Interviewer: The target is the BolA-like protein from Blochmannia: MYADEIKKILSKNLSLQEIYVFVDQDHYKIIVVDQIFVDKSKLEQHKMVYAPITKYIVDNKIHSISIYSFNPQEWKICRKYYIK

The starting antibody Fv, with heavy (HC) and light (LC) chains each numbered sequentially, is: VH: EVQLVESGGGLVQPGGSLRLSCAASGFTFSNFKMNWVRQAPGKGLEWVGEIQSKAYSYTTHYAESVKGRFTISRDDSKNSLYLQMNSLKTEDTAVYYCARFVPGGLYIGGELADESPWGQGTTVTVSS VL: DIVMTQTPLSLSVTPGQPASISCKSSQSLLNSLNIDLLNWVLQKPGQSPQRLIYEVFMRDSGVPDRFSGSGSGTDFTLKISRVEAEDVGVYYCMQILKGVTFGQGTKLEIK

Backbone model:
Amino acid sequence: MYADEIKKILSKNLSLQEIYVFVDQDHYKIIVVDQIFVDKSKLEQHKMVYAPITKYIVDNKIHSISIYSFNPQEWKICRKYYIK
Amino acid sequence: EVQLVESGGGLVQPGGSLRLSCAASGFTFSNFKMNWVRQAPGKGLEWVGEIQSKAYSYTTHYAESVKGRFTISRDDSKNSLYLQMNSLKTEDTAVYYCARFVPGGLYIGGELADESPWGQGTTVTVSS
Amino acid sequence: DIVMTQTPLSLSVTPGQPASISCKSSQSLLNSLNIDLLNWVLQKPGQSPQRLIYEVFMRDSGVPDRFSGSGSGTDFTLKISRVEAEDVGVYYCMQILKGVTFGQGTKLEIK
């Protein structure tokens, strides 16, 4: 399970307020929350998260990752739908 | 840019056969499940079927309305998706779309996928 | 098979006014990662379908923030806070949990 490794990579490369990583078989769900996502397109936010993961994770270790990025105000509203 | 382009539509008689193609570009085609969707004139969207990537052994699934008559295949070396349609019926008359249905923010095969493109469609008319 | 039911099937809206479209599924659309696999697609007149929202809440790039999705499980809603002339077309909800199923579509017109 590479969930903790993903958390470490993201924490090292981005100063994020919250990071959540879930796994189902070979698919990973990453949720990140930070003020830095305000005024950025979702594509730009996803690229920010993807970049450090690509650099430190070889493709044969993780099959697919779904990335969900939020600013803190969005997260207050939708947290209940993504975390329990 | 991510793009899908369908071709091979035309006029065919009931009971006939036709093969549709979909050319993909701008993404690593071999990483993704692909879909066919059709739309009869003046009607809504109807899923036809899907074909998985190589990682899932190219497994196919079909809507009940086409099962046994239609076959989806792909050639990853040519970035191409195919729909072989046999025993065509007048109710198969539609615009046929190929599409990729992925969430935004998907990392797969070393690639970030953020788009869920549809092609422009190709028209199949089944008429005597 | 998962059945998707949209209401209303047709809307006629004055520009600047809100619109709301309901979508109900015959089964929960929640997957094992606690994500509802419900998308919203718009087909503008003479065009191919295009995705607006994926996984209930997530707007695609370029989709204005006047579009919003809500709901969970079996009940979902697409809202347009202020309808504009460019919003004309047919809106489909679609599930991708088990195969793919579309709702019947909701035709949005300007009156």
């Amino acid at each position: 399970m590479y969930a903790d490794e993903i958390k470490k990579i993201l924490s090292k490369n981005l100063s994020l307020q919250e990071i959540y990583v879930f796994v189902d078989q070979d698919h990973y769900k990453i949720i990140v929350v930070d003020q830095i996502f305000v005024d950025k397109s979702k594509l730009e936010q996803h690229k920010m998260v993807y970049a450090p993961i690509t650099k430190y994770i070889v493709d044969n270790k993780i099959h697919s990752i779904s990335i969900y990025s939020f600013n803190p105000q969005e997260w207050k509203i939708c947290r209940k739908y993504y975390i329990k | 840019e991510v793009q899908l382009v369908e071709s091979g539509g035309g006029l065919v008689q009931p009971g006939g056969s036709l093969r549709l193609s979909c050319a993909a570009s701008g993404f690593t085609f071999s990483n993704f499940k692909m879909n066919w969707v059709r739309q009869a004139p003046g009607k809504g969207l109807e899923w036809v079927g899907e074909i998985q990537s190589k990682a899932y052994s190219y497994t196919t699934h079909y809507a009940e309305s086409v099962k046994g008559r239609f076959t989806i295949s792909r050639d990853d070396s040519k970035n191409s998706l195919y729909l072989q349609m046999n025993s065509l019926k007048t109710e198969d008359t539609a615009v046929y779309y190929c599409a990729r249905f992925v969430p935004g923010g998907l990392y797969i095969g070393g690639e970030l996928a953020d788009e869920s493109p549809w092609g422009q469609g190709t028209t199949v008319t089944v008429s005597s | 098979d998962i059945v998707m039911t949209q209401t209303p099937l047709s809307l006629s809206v004055t520009p600047g006014q809100p619109a709301s479209i309901s979508c109900k599924s015959s089964q929960s659309l929640l997957n094992s990662l606690n994500i509802d696999l419900l998308n919203w697609v718009l087909q503008k007149p003479g065009q191919s379908p295009q995705r607006l929202i994926y996984e209930v809440f997530m707007r695609d790039s370029g989709v204005p923030d006047r579009f919003s999705g809500s709901g969970s499980g079996t009940d979902f809603t697409l809202k347009i806070s202020r309808v504009e002339a460019e919003d004309v077309g047919v809106y489909y909800c679609m599930q991708i949990l088990k195969g793919v199923t579309f709702g019947q579509g909701t035709k949005l017109e300007i009156k």

Designer: Every structure and binding effect here is computed rather than measured.

Interviewer: What happens with HC Y56K and P103L?

Designer: HC Tyr56, in CDR-H2, packs against and hydrogen-bonds to target His63, while HC Pro103, in CDR-H3, grazes target Ser66. Predicted affinity decreases, so the starting design remains the parent. The leucine reaches target His27, but the lysine finds no steady partner, and HC Leu112 loses its packing against target His46 and Lys47. Either mutation could be responsible.

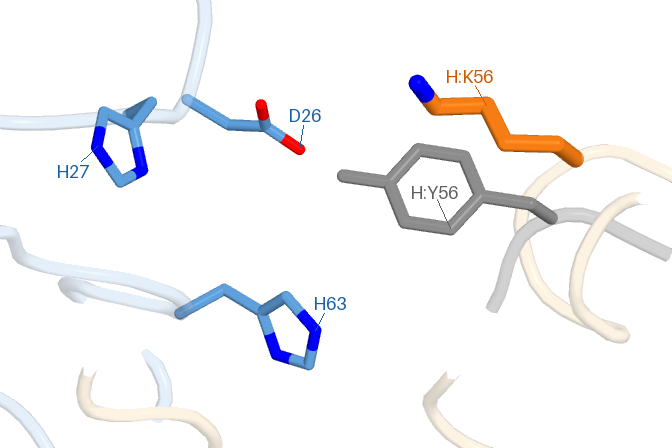
HC Y56K, with the old side chain in gray, the new one in orange, and target Asp26, His27 and His63 in blue. Throughout, dashed lines are the polar contacts of just the one model drawn; the text goes by what most predictions agree on, which may be fewer bonds.

Interviewer: How about HC A55R with LC L30V and F57P?

Designer: HC Ala55 only brushes target His63. LC Leu30, in CDR-L1, has no steady contact, and LC Phe57, in CDR-L2, rests against target Tyr81 and Tyr82. Predicted binding is stronger, and this variant becomes the parent. The arginine forms a salt bridge with target Asp26 and both packs against and hydrogen-bonds to His63. The proline keeps target Tyr81, and the valine grazes Lys84. Pairing opposite charges plausibly helps, though no mutation is tested alone.

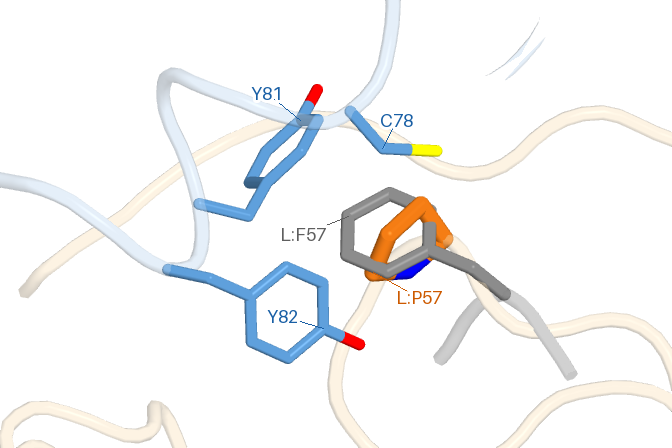
LC F57P beside target Cys78, Tyr81 and Tyr82.

Interviewer: And HC P103Y and D114I with LC E55W?

Designer: HC Pro103 lightly contacts target Ser66, as HC Asp114 does target Leu43 and His46. LC Glu55 lies against target Tyr68 and hydrogen-bonds to it. The result is a large predicted loss, and the parent stays. The model cannot place this variant with confidence, so there are no reliable contacts to explain why.

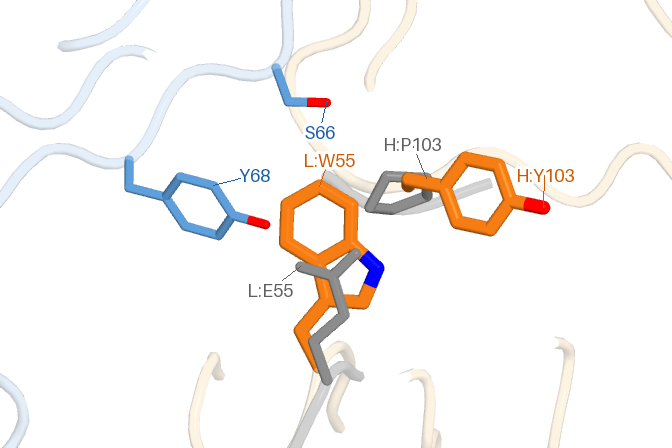
LC E55W and HC P103Y with target Ser66 and Tyr68.

Interviewer: What do HC Y56A, HC G110D and LC E55I do?

Designer: In this parent, HC Tyr56 just brushes target His63, HC Gly110 skims target Tyr50 and Ile57, and LC Glu55 bonds to target Tyr68. The set is expected to reduce affinity and is dropped. The alanine has no steady contact, and the aspartate skims target Tyr50. The isoleucine packs against target Tyr68 and Tyr82, but its side chain cannot hydrogen-bond, which may contribute.

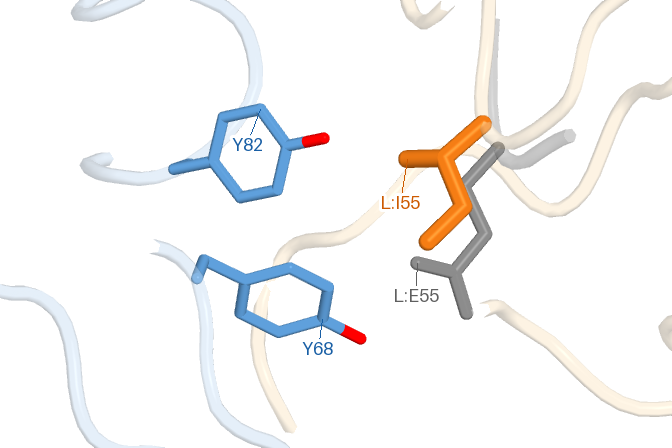
LC E55I with target Tyr68 and Tyr82.

Interviewer: What about HC R55N with LC E55V?

Designer: HC Arg55 engages target Asp26 and His63, and LC Glu55 engages target Tyr68. Predicted binding is weaker, so neither mutation is kept. The asparagine still lies against target His63, without the salt bridge or hydrogen bond. The valine packs against target Tyr68 and Tyr82, bonding to the latter through its backbone. Those additions apparently do not repay the lost polar side-chain contacts.

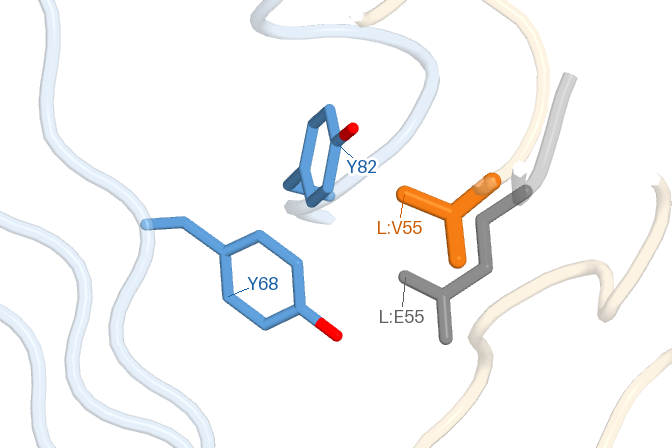
LC E55V with target Tyr68 and Tyr82.

Interviewer: How does the variant with LC D36Q and E55W fare?

Designer: LC Asp36 has a salt bridge to target Lys84, and LC Glu55 its hydrogen bond to target Tyr68. By the model, it is far less likely to bind, and the parent stands. The glutamine grazes target Tyr81. The tryptophan lies against target Ser66 and Tyr68 with no hydrogen bond, while LC Leu33 and Ile35 lose packing against target Lys29 and Tyr68, respectively. The bulky ring may be unsettling CDR-L1.

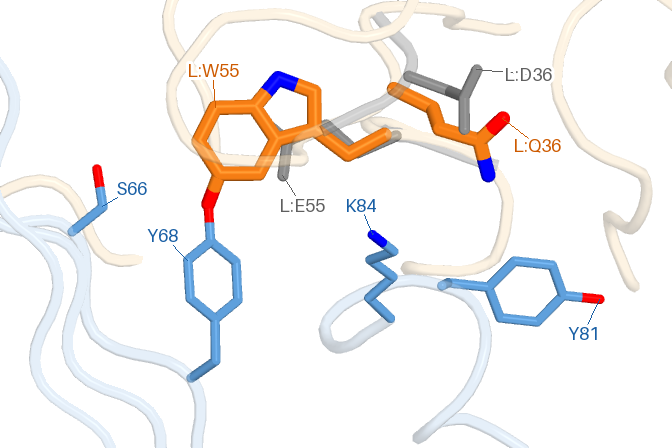
LC E55W and D36Q with target Ser66, Tyr68, Tyr81 and Lys84.

Interviewer: What comes of HC G105V and G109D?

Designer: HC Gly105 shares a backbone hydrogen bond with target Ile67, and HC Gly109 brushes target His63. Predicted affinity is about the same, and the parent is retained. The valine gives up that bond but packs against target His46, while the aspartate bonds to target His63 through backbone and side chain. These changes may cancel out.

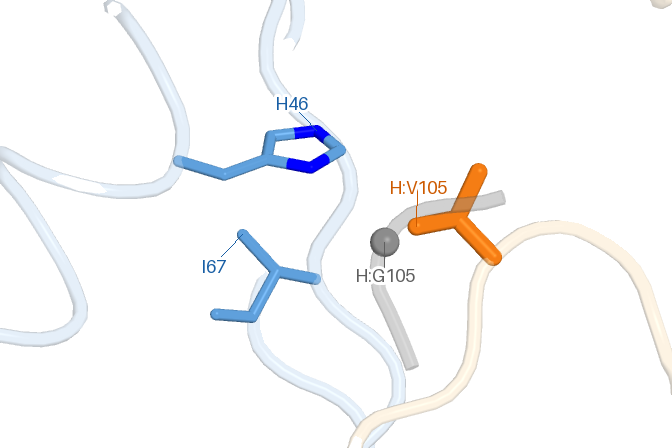
HC G105V with target His46 and Ile67.

Interviewer: And LC D36T with Y54V?

Designer: LC Asp36 pairs with target Lys84, while LC Tyr54, in the framework, has no steady target contact. Predicted affinity increases, making this the parent. The threonine only grazes target Tyr81, and the valine has no steady partner. However, LC Ile35 and Pro57 now pack against target Tyr82, and HC Tyr107 against target Ile65. The salt bridge looks dispensable, and the benefit may be indirect.

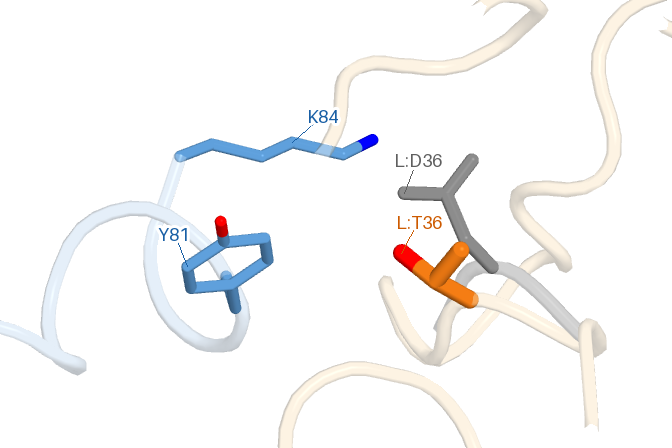
LC D36T with target Tyr81 and Lys84.

Interviewer: What is the effect of HC I108L and D114L?

Designer: HC Ile108 sits against target His63 and Ser64, and HC Asp114 just reaches target Leu43. There is a predicted loss, so both are discarded. The leucines pack against those same partners, but HC Tyr107 loses its packing with target Ile65, and LC Ile35 with target Tyr82. Altered shape or the missing charge might shift the loop; the local contacts do not settle it.

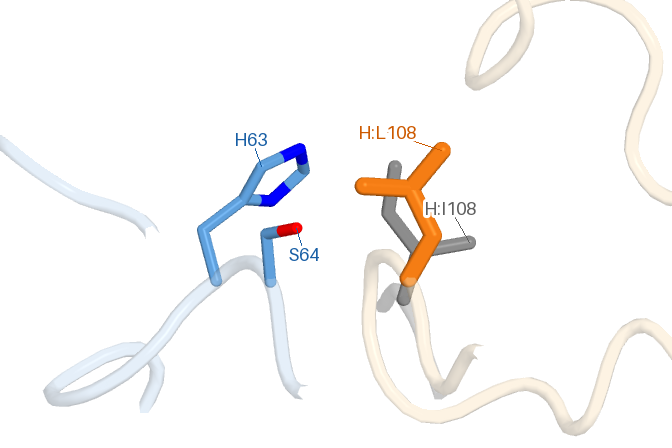
HC I108L with target His63 and Ser64.

Interviewer: How about HC Y107I and E115D?

Designer: HC Tyr107 nestles among target His46, Tyr50, Ile65 and Ile67, pairing backbones with Ile65. HC Glu115 has no steady contact. The pair is expected to enhance affinity and is carried forward. The isoleucine keeps all of that except the His46 contact, and the aspartate remains unengaged. HC Gly105 regains a backbone hydrogen bond to target His46, and HC Tyr56 re-engages target His63. A compact hydrophobic side chain may suit this largely nonpolar patch, though the aspartate could also contribute.

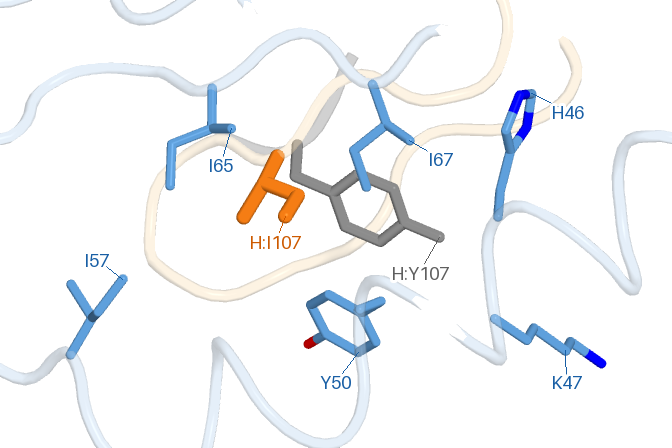
HC Y107I with target His46, Lys47, Tyr50, Ile57, Ile65 and Ile67.

Interviewer: What about HC Y56N with LC T36I and P57L?

Designer: HC Tyr56 bonds to target His63, LC Thr36 grazes target Tyr81, and LC Pro57 lies against target Tyr81 and Tyr82. Predicted binding is weaker, leaving the parent in place. The asparagine loses target His63. Both new LC residues keep their partners, yet LC Asn34, Val56 and Met58 lose packing against target Tyr82, Tyr81 and Lys42, respectively, suggesting a poorer fit nearby.

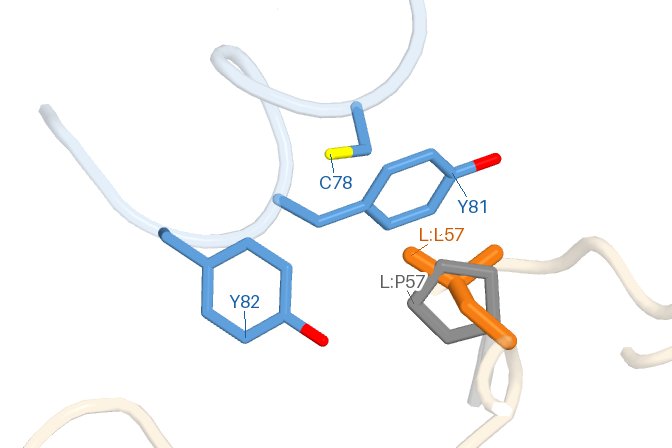
LC P57L with target Cys78, Tyr81 and Tyr82.

Interviewer: And HC R55M and G105N with LC T36M?

Designer: HC Arg55 holds target Asp26 and His63, the HC Gly105 backbone bonds to target His46 and Ile67, and LC Thr36 brushes target Tyr81. Predicted affinity decreases, and nothing is kept. HC Met55 retains only packing against target His63. The asparagine packs against target His46 and Ile67 but bonds only to Ile67, and LC Met36 rests on target Tyr81. The added packing may not offset lost polar contacts and looser packing by LC Asn34 and Ile35.

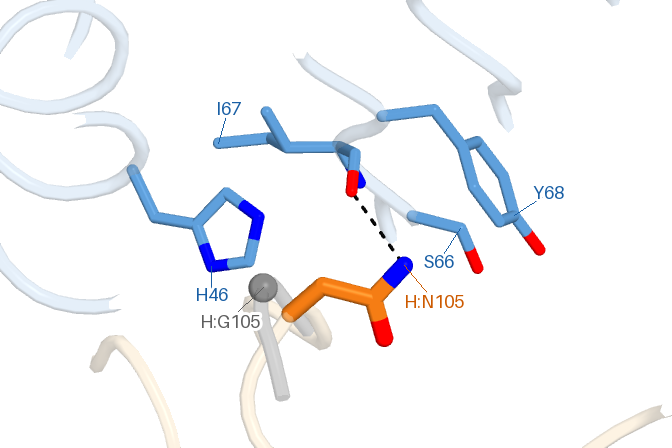
HC G105N with target His46, Ser66, Ile67 and Tyr68.

Interviewer: What happens with HC R55S, G105R and I107T?

Designer: HC Arg55 and Gly105 have those same partners, and HC Ile107 packs against target Tyr50, Ile65 and Ile67. The predicted loss is large, so the parent stays. The serine scarcely reaches target His63, and the new arginine lies against target Lys42. The threonine keeps target Tyr50 and the backbone pairing, and bonds to His46, but no longer packs against either target isoleucine. A small polar residue probably serves that patch poorly.

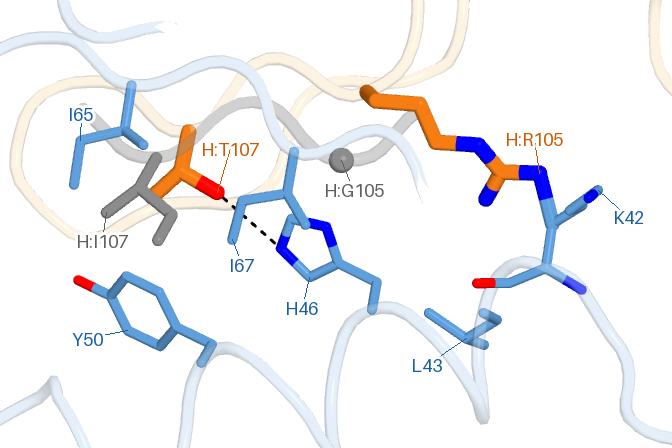
HC I107T and G105R with target Lys42, Leu43, His46, Tyr50, Ile65 and Ile67.

Interviewer: How do HC G105K and I107T do with LC N34D?

Designer: HC Gly105 bonds to target His46 and Ile67, HC Ile107 covers the nonpolar patch, and LC Asn34 rests against target Tyr82 and Lys84. Predicted binding is far weaker, and the variant is dropped. The lysine keeps only the backbone bond to target Ile67, and the aspartate only target Lys84. The threonine again sheds its packing against both target isoleucines. That makes it a suspect, but both threonine variants also put a positive charge at HC position 105, so the causes cannot be separated.

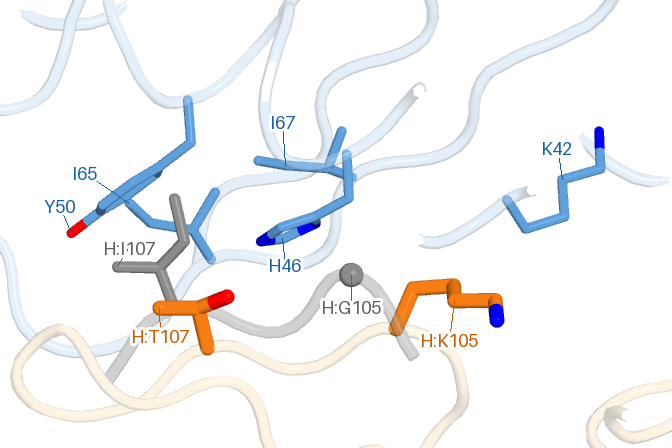
HC I107T and G105K with target Lys42, His46, Tyr50, Ile65 and Ile67.

Interviewer: What about HC R55H and Y56P?

Designer: Both old residues pack against and hydrogen-bond to target His63, and the arginine pairs with target Asp26. Predicted affinity is essentially unchanged, and the parent is retained. The histidine merely brushes target His63, and the proline has no steady contact. The contacts do not explain this, and it cautions against blaming earlier predicted losses on CDR-H2 alone.

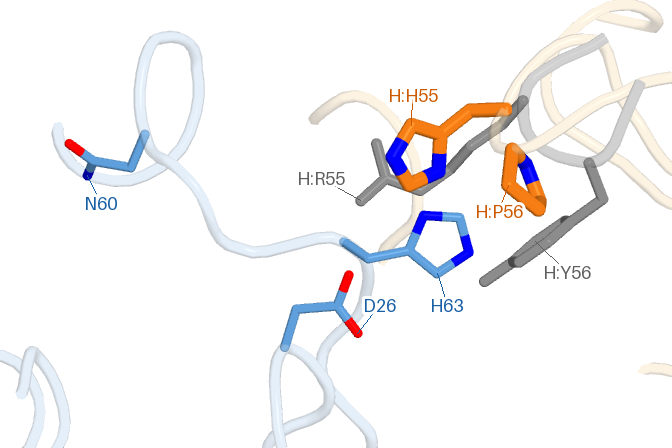
HC R55H and Y56P with target Asp26, Asn60 and His63.

Interviewer: And HC L112W with LC T36V?

Designer: HC Leu112 lies along a target helix at His46, Lys47 and Tyr50, and LC Thr36 grazes target Tyr81. This pair is expected to reduce affinity sharply and is not kept. The tryptophan adds target Ile67 to those partners, while the valine has no steady contact. HC Arg55 and Tyr56 lose their bonds to target His63, but the previous variant tolerates that. The larger ring may instead change how CDR-H3 sits.

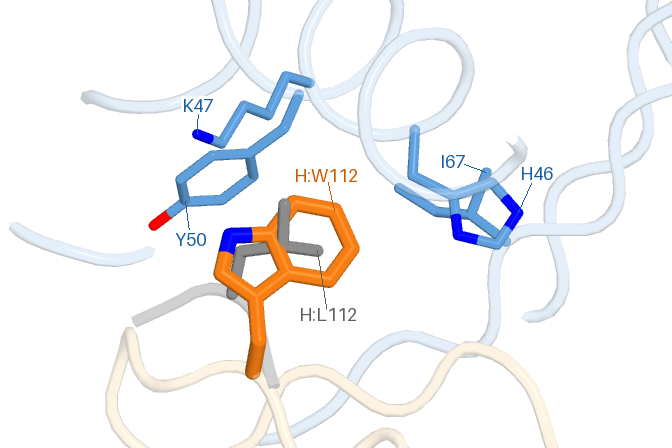
HC L112W with target His46, Lys47, Tyr50 and Ile67.

Interviewer: Which design is best overall?

Designer: The one carrying HC A55R, Y107I and E115D with LC L30V, D36T, Y54V and F57P. Its interface is confidently modelled, and its predicted binding is far stronger than the starting design's: VH: EVQLVESGGGLVQPGGSLRLSCAASGFTFSNFKMNWVRQAPGKGLEWVGEIQSKRYSYTTHYAESVKGRFTISRDDSKNSLYLQMNSLKTEDTAVYYCARFVPGGLIIGGELADDSPWGQGTTVTVSS VL: DIVMTQTPLSLSVTPGQPASISCKSSQSLVNSLNITLLNWVLQKPGQSPQRLIVEVPMRDSGVPDRFSGSGSGTDFTLKISRVEAEDVGVYYCMQILKGVTFGQGTKLEIK

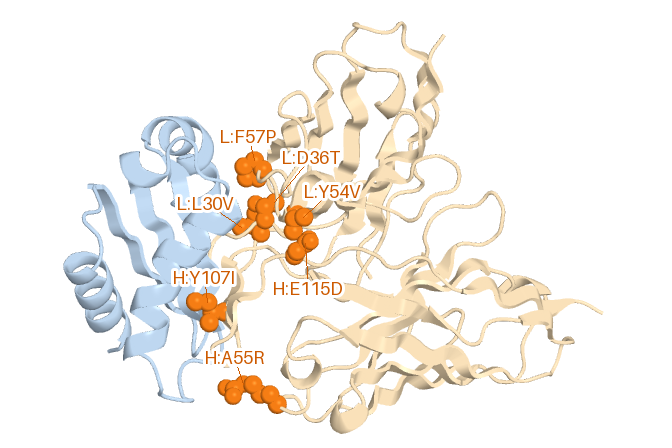
The final complex, with the target in pale blue, the binder in pale orange and side chains that differ from the start as orange spheres.

Interviewer: What does this target want from a binder?

Designer: The predictions favor a CDR-H3 whose backbone pairs with target Ile65 and Ile67, with medium-sized hydrophobic side chains, HC Ile107 and Leu112, against the surface around target Tyr50. HC Gly105, Ile108 and Asp114 support that fit. On the LC, they favor Glu55 bonding to target Tyr68, compact Pro57 against target Tyr81 and Tyr82, and threonine at position 36. LC Leu33, never varied, covers target Phe22 and its neighbours. HC Arg55 and Tyr56 engage the area of target Asp26 and His63 but appear replaceable.

Because mutations always come in groups, each preference is an inference. The predictions disfavor hydrophobic replacements for LC Glu55, especially tryptophan, as well as tryptophan at HC position 112, and threonine at HC position 107 combined with a positive charge at 105.